Editing a nanobody against mouse CEACAM5

Our target was the Ig-like V-type domain of the mouse cell adhesion molecule CEACAM5: QVKIESLPRNVAVGKSVLFLVHNFPEVFRAFSWYKPAYKSHTSKIVEYHRFTDSATVGAAYRGIEVIFTNGSMVMIDVTEDDAGFYMLEILREDFKVEKAYVQLHVN

The starting nanobody, numbered sequentially rather than by an antibody scheme, was: QLQLVESGGGLVQAGGSLRLSCTASGSTLAMGWFRQGPGKEREFVAYIFTVNGMKYYADSVKGRFTISRDNAKNTLYLQMNSLKSEDTAVYYCAARDLFDPREYVWGKGTRVTVSS

Predicted complex (target, then binder):
Amino acid sequence: QVKIESLPRNVAVGKSVLFLVHNFPEVFRAFSWYKPAYKSHTSKIVEYHRFTDSATVGAAYRGIEVIFTNGSMVMIDVTEDDAGFYMLEILREDFKVEKAYVQLHVN
Amino acid sequence: QLQLVESGGGLVQAGGSLRLSCTASGSTLAMGWFRQGPGKEREFVAYIFTVNGMKYYADSVKGRFTISRDNAKNTLYLQMNSLKSEDTAVYYCAARDLFDPREYVWGKGTRVTVSS
């Protein structure tokens, strides 16, 4: 189903990483990114809404996150504190929730 | 050195509208607006990335404010509708330099006062 690839898998401090999303649904209502993988208000980075074609930032947003409409996300200038698990949550057209996970390693 | 020049602030009645402008002297990775109200910390308002035009908003302004950019004029706009007294603040244009995006470059700010 939905899969996330970290490119590169190991990122050096100060460099950028792409979370490339595969098999993202063509029809969806919204998606959200979280860090760490535990879902809470304080861990939400950003939520994208399809009908407005725009995002709302969460408490974990640092202004380095570039999201794309296929769910993918680039983080620029990563730090050691950015390491860990990330979760993509997708609200599908039928209101079912799909989740996918990726781990970032920072050297 | 990247420079940001803001304009468009002023006094407006609650429920009214105002449009802020910010012109950048050079290339940016992203541009946006922050604001600082009386006795408050500077807070994020809205942001746009140059690469894909993706727009980001704070919850408090979504649906009322619209961010946009004219690439030919290198100018950022913030259309503020349905203004509330809580929107009273100094609004700062901010940008991430394309060549050194780690920190924001800031404008001098433009004051918006919303009266009842």

Every structure and outcome here was predicted by computation, and none has been confirmed by experiment.

The first step made the edits N52L, Y56F and P101M in the binder. All told, this variant was predicted to bind much more weakly. Beforehand, N52 had hydrogen-bonded to the target's backbone at I67, and Y56 at E65 and I67, while P101 only grazed target I76. Leucine and phenylalanine side chains cannot make such bonds, but the variant had no reliable placement and the blame could not be divided. The starting sequence remained the working design.

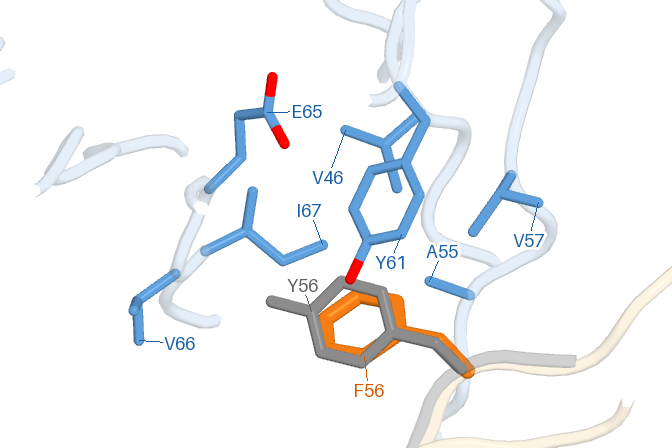
Y56F is laid onto the earlier pose, with the old side chain gray, the new one orange and target residues, including Y61, E65 and I67, blue. The close-ups each come from a single predicted structure, whose polar contacts are dashed; the text follows the consensus of the predictions, so the two can differ.

Next came R96I, after which predicted affinity turned out far lower. The binder's arginine had hydrogen-bonded to the backbone of target G63, in a loop. Isoleucine has neither the reach nor the polar tip for that, which may explain why the variant could not be placed with confidence. It was dropped.

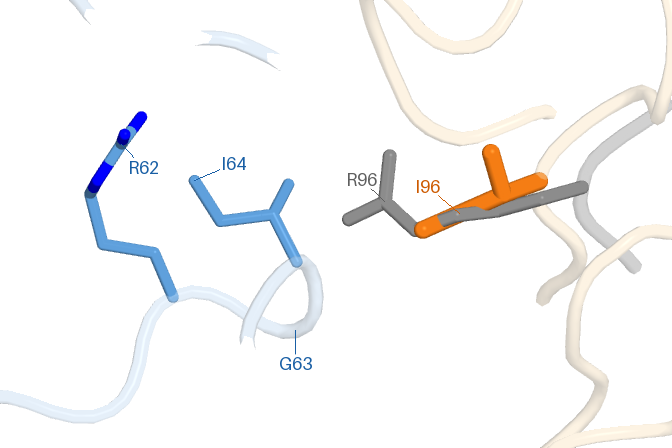
R96I is shown beside target R62, G63 and I64.

The following step was F49W, which presumably made the binder far superior to the working design. Phenylalanine had rested against target E65 and V66. Tryptophan kept those contacts, reached target I64 and I76, and added a hydrogen bond to the backbone of E65. Its larger ring system, which carries an NH donor, seemed to suit a patch offering both greasy side chains and accessible backbone. F49W was carried forward.

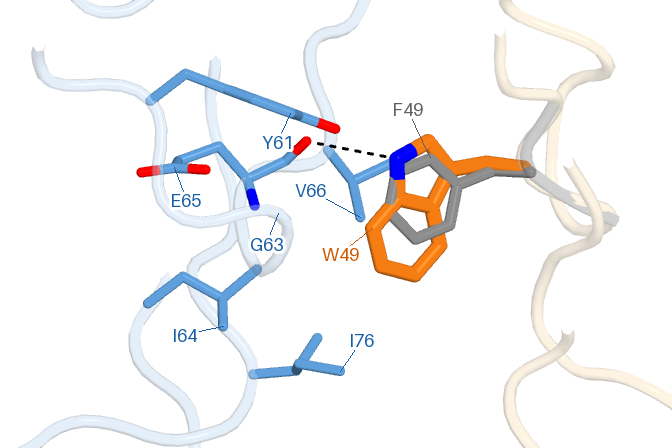
F49W is shown among target I64, E65, V66 and I76.

Then came V51I, which seemed not to matter for predicted binding. Valine had only brushed target V66, and isoleucine did the same, so the extra carbon apparently found little to do. Elsewhere, binder D59 replaced K62 against target T56. The edit was not kept.

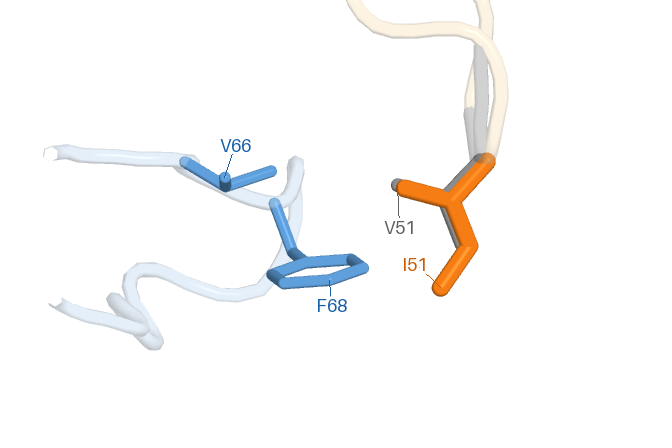
V51I appears next to target V66 and F68.

When T28V was made in the binder, modelled binding stayed put. Neither threonine nor valine held a lasting contact with the target, so exchanging a hydroxyl for a methyl had little to act on. Binder R96 did pick up a contact with target I76, to no evident benefit, and the working design stood.

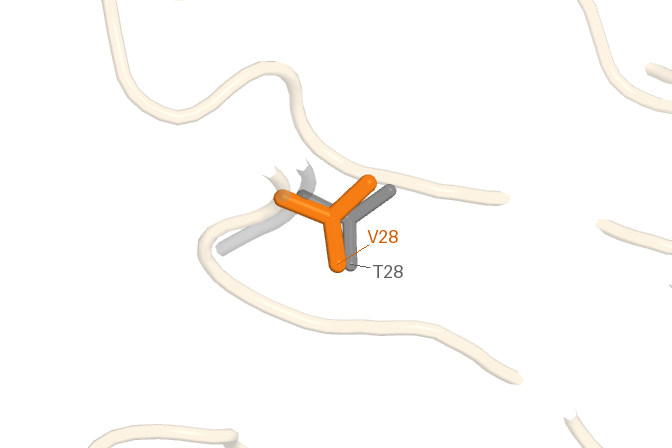
T28V is shown with no target residue near enough to draw.

Introducing W49Y, R96I and Y104Q together sharply decreased predicted affinity. Tyrosine at 49 retained only target V66, giving up the tryptophan's wider coverage and its backbone bond. Position 96 lost its bond to target G63, position 104 lost its faint touch there, and the binder shifted on the target. R96I had been damaging alone, so we cannot say what the others cost. None was retained.

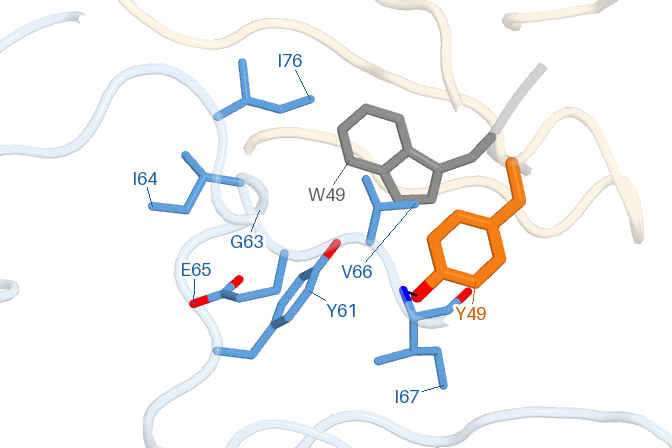
W49Y is drawn with target I64, E65, V66 and I76.

The next step combined Y47N, K55M and Y56F. All told, this variant was predicted to bind more strongly. Position 47 skimmed target Y61 both before and after. Methionine at 55 preserved the backbone-to-backbone bond with target A55 and added a contact with target S54. Phenylalanine at 56 still lay against target V46, A55, V57, Y61 and I67, but without the tyrosine's hydrogen bonds. Binder D59 also took over from K62 at target T56, and binder R96 met target I76. No single edit could be credited, and all three entered the working design.

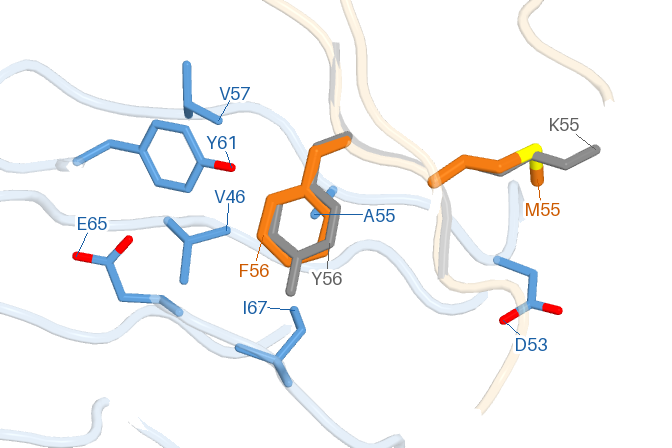
Y56F and K55M are shown with target V46, D53, A55, V57, Y61 and I67.

Computed affinity following W49D, M55W and R102K turned out far lower. The original residues had touched, respectively, the target's patch around V66, its S54 and its D77, and the variant found no dependable binding position. A small, charged aspartate seems a poor substitute for tryptophan on a largely hydrophobic patch, though this step did not isolate it. The edits were discarded.

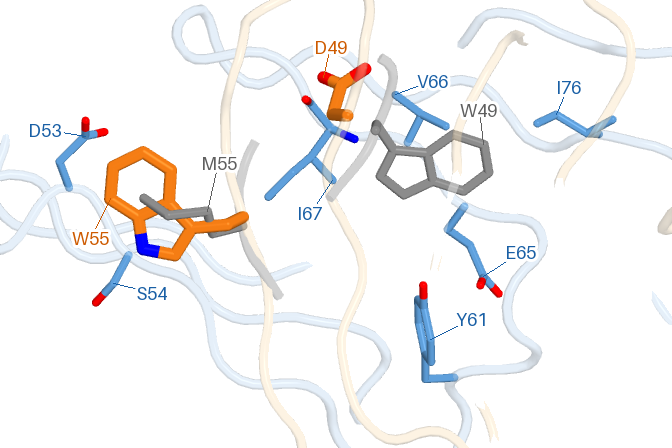
W49D and M55W appear with target D53, S54, E65, V66 and I76.

Next, F56T presumably left the binder inferior to the working design. Of the target residues that had surrounded the ring, threonine reached only A55, which suggests that it was too small for the space. Binder M55 and D59 also lost their contacts with target S54 and T56, although binder K62 engaged both. Phenylalanine stayed.

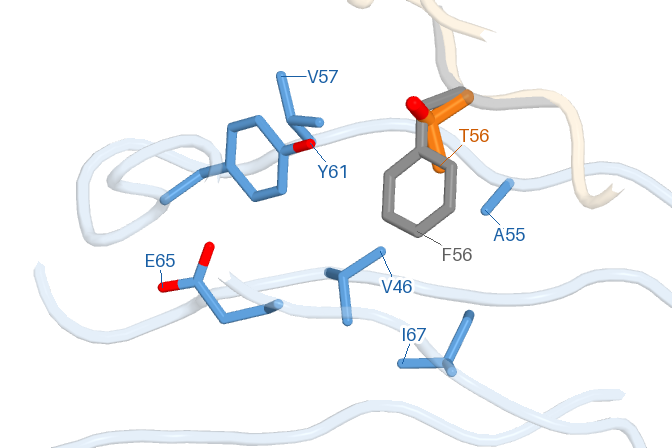
F56T is shown amid target V46, A55, V57, Y61 and I67.

The step after that, R96L, seemed to hurt predicted binding badly. Arginine had been bonding to the backbone of target G63 and leaning on target I76, whereas the leucine variant had no trustworthy placement. As with isoleucine, a hydrophobic side chain apparently could not stand in for a long hydrogen-bond donor. Arginine was kept.

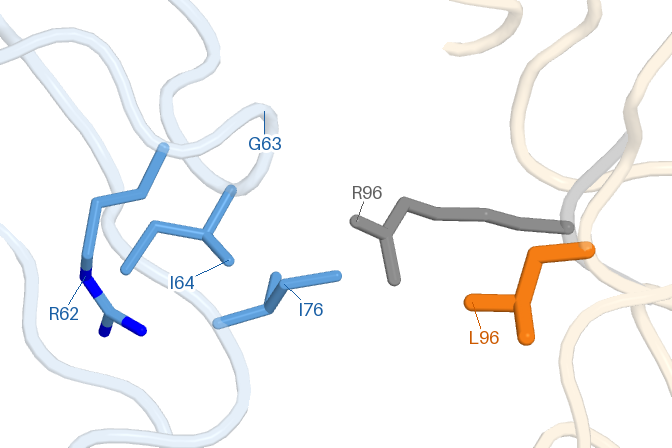
R96L is laid onto the earlier pose near target R62, G63, I64 and I76.

When F56K was made, modelled binding went down steeply. The ring had occupied a mostly nonpolar site formed by target V46, A55, V57, Y61 and I67. Lysine would bring a charge there while removing the flat aromatic surface, a likely cost, although its complex was too uncertain to read contacts from. The working design was unchanged.

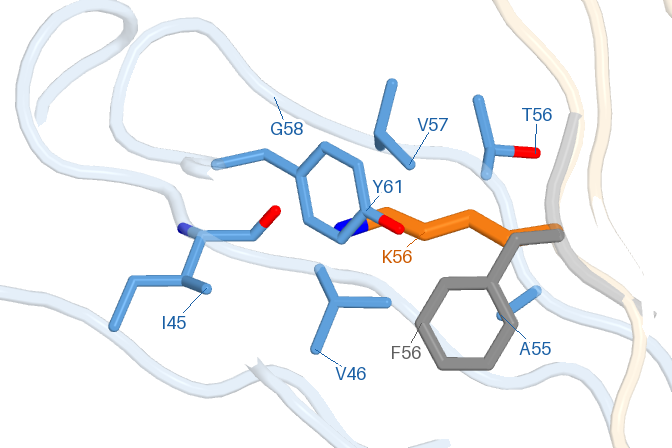
F56K is laid onto the earlier pose among target V46, A55, V57 and Y61.

Introducing N52L by itself greatly decreased predicted affinity. Asparagine had bonded to the backbone of target I67 while resting on target F68, and with leucine no convincing complex emerged. The two side chains are similar in size, so the loss of the polar amide was the likeliest cause. The binder kept N52.

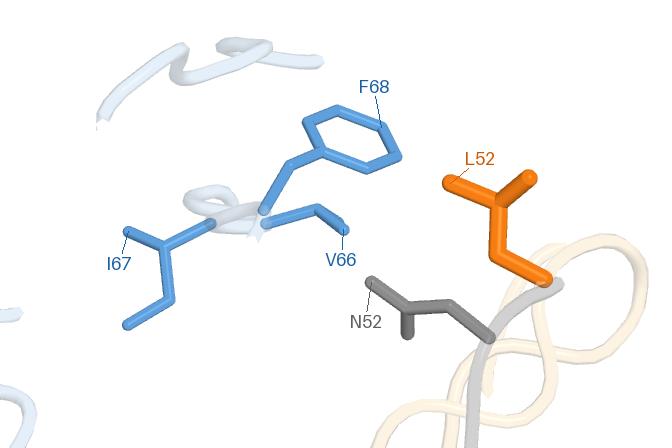
N52L is drawn beside target V66, I67 and F68.

Then F56I, R96K and Y104F came together. All told, the variant was expected to bind much more weakly. Isoleucine at 56 touched target A55 and Y61 but lost V46, V57 and I67. Lysine at 96 kept the positive charge yet only grazed target G63, and position 104 lost its slight contact there. Binder K62 engaged target S54 and T56 as binder D59 let go. Either of the first two edits could plausibly explain the fall, and the set was rejected.

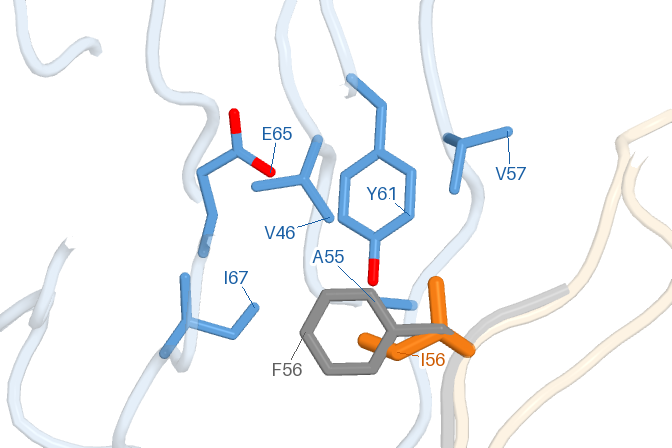
F56I appears among target V46, A55, V57, Y61 and I67.

V51I was then tried on the current working design, and predicted affinity turned out essentially unchanged. Both side chains made only glancing contact with target V66 and F68, consistent with a position at the rim of the interface. Valine remained.

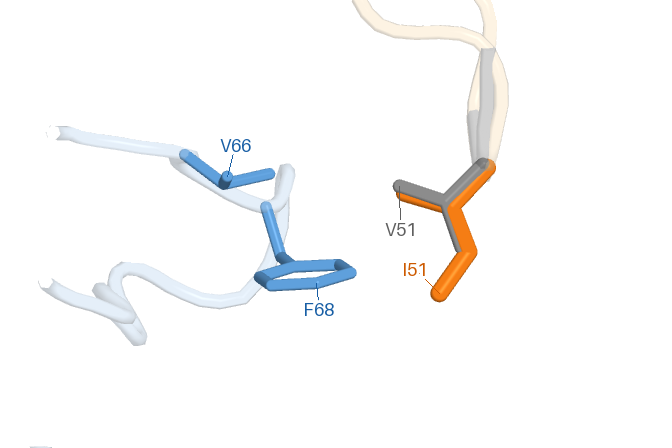
V51I is shown alongside target V66 and F68.

The next edit, F56Y, presumably made the binder superior to the working design. Tyrosine kept all the ring's contacts, added one with target E65, and restored the hydrogen bonds to the target's backbone at E65 and I67. This comparison isolated the hydroxyl group. It also suggested that the earlier gain from Y47N, K55M and Y56F had come despite Y56F, from one or both of its companions. Tyrosine was carried forward.

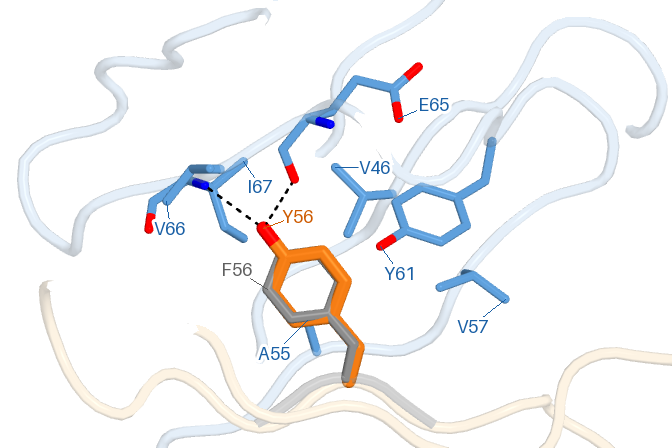
F56Y is drawn with target V46, V57, Y61, E65 and I67.

The combination of N52R, M55V and Y56N seemed to hurt predicted binding severely. It replaced the amide that bonded to target I67, the methionine against target S54, and the ring that lay among target V46, V57 and Y61. With no reliable structure for the variant, the contacts could not tell us which loss mattered most. None of these edits survived.

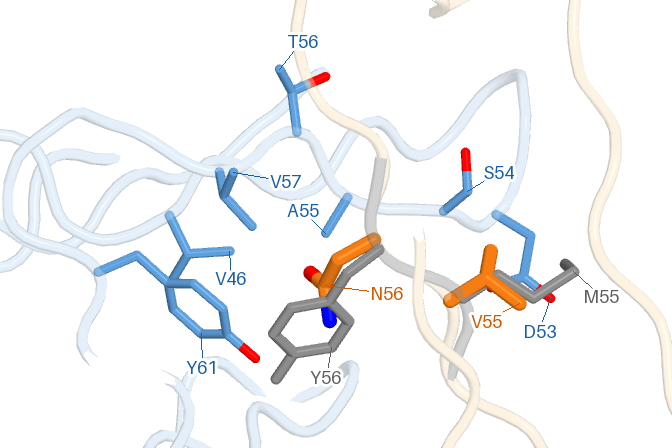
Y56N and M55V are laid onto the earlier pose near target V46, S54, A55, V57 and Y61.

When L29D, Y56S and R96I were made together, modelled binding went far down. L29 had only skirted target I76, but Y56 and R96 had both bonded to the target's backbone, and the variant could not be confidently positioned. Earlier single edits made 56 and 96 the natural suspects, leaving the effect of L29D unknown. The working design stood.

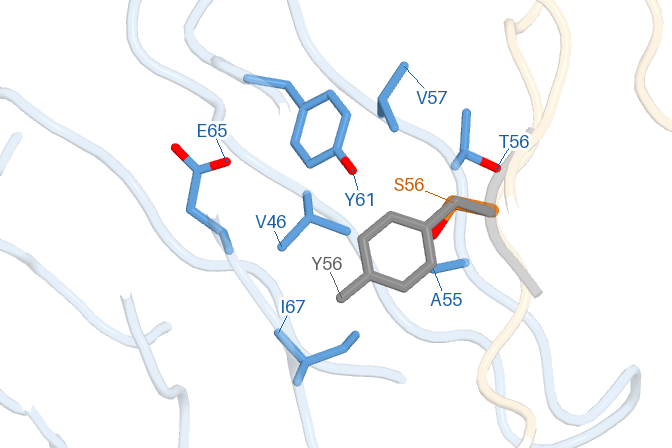
Y56S is laid onto the earlier pose among target V46, V57, Y61, E65 and I67.

Introducing R102K left predicted affinity about the same. Lysine lay against target D77 just as arginine had, so either long, positive side chain appeared acceptable beside that acidic residue. The edit was not adopted.

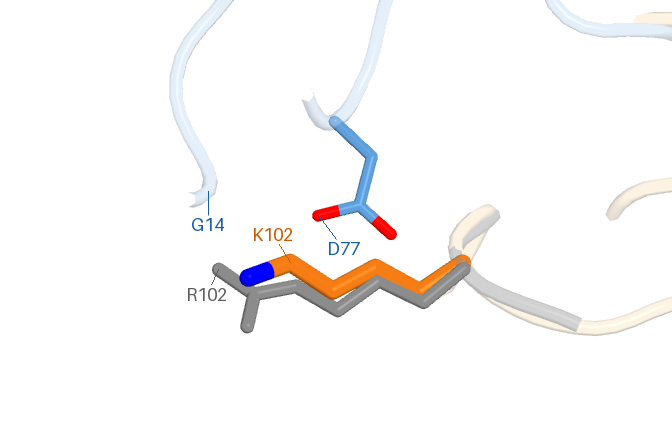
R102K is shown with target G14 and D77.

The best design overall carried Y47N, F49W and K55M, and was predicted to bind far better than the start, with a confidently modelled interface: QLQLVESGGGLVQAGGSLRLSCTASGSTLAMGWFRQGPGKEREFVANIWTVNGMMYYADSVKGRFTISRDNAKNTLYLQMNSLKSEDTAVYYCAARDLFDPREYVWGKGTRVTVSS

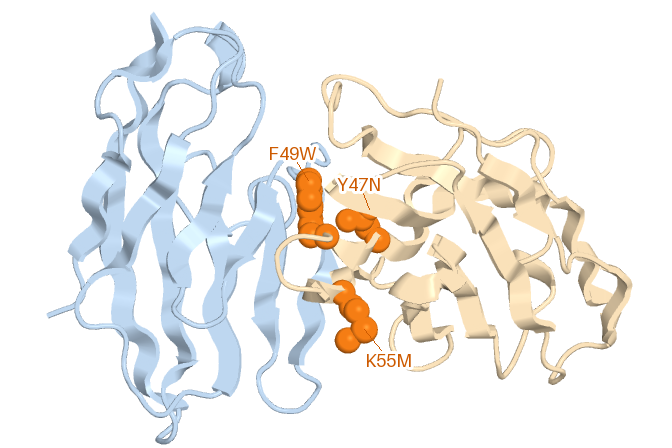
The whole final complex is shown with the target pale blue, the binder pale orange and the side chains that differ from the start as orange spheres.

So what did this target want from a binder? The predictions favored aromatic side chains that covered hydrophobic surface and also offered a polar group to the target's backbone. At binder position 49 that meant tryptophan, spread over target G63 to V66 and I76, although its hydrogen bond was absent from the final model, so coverage may matter more. At 56 it meant tyrosine, with its ring among target V46, A55, V57, Y61 and I67 and its hydroxyl bonded to the backbone. They also favored asparagine at 52 and arginine at 96, bonding to the target's backbone at I67 and G63, respectively.

Around these, binder M55 and Y57 paired backbone to backbone with the target strand carrying A55 and V57, while binder F44 and M54, never edited, supplied further packing. Binder N47 and M55 were favored only as a pair, and conservative edits at 28, 51 and 102 made little predicted difference. What the predictions argued against was a small or charged residue at 56, a return to the smaller ring at 49, and a purely hydrophobic side chain in place of the hydrogen-bonding one at 52 or 96.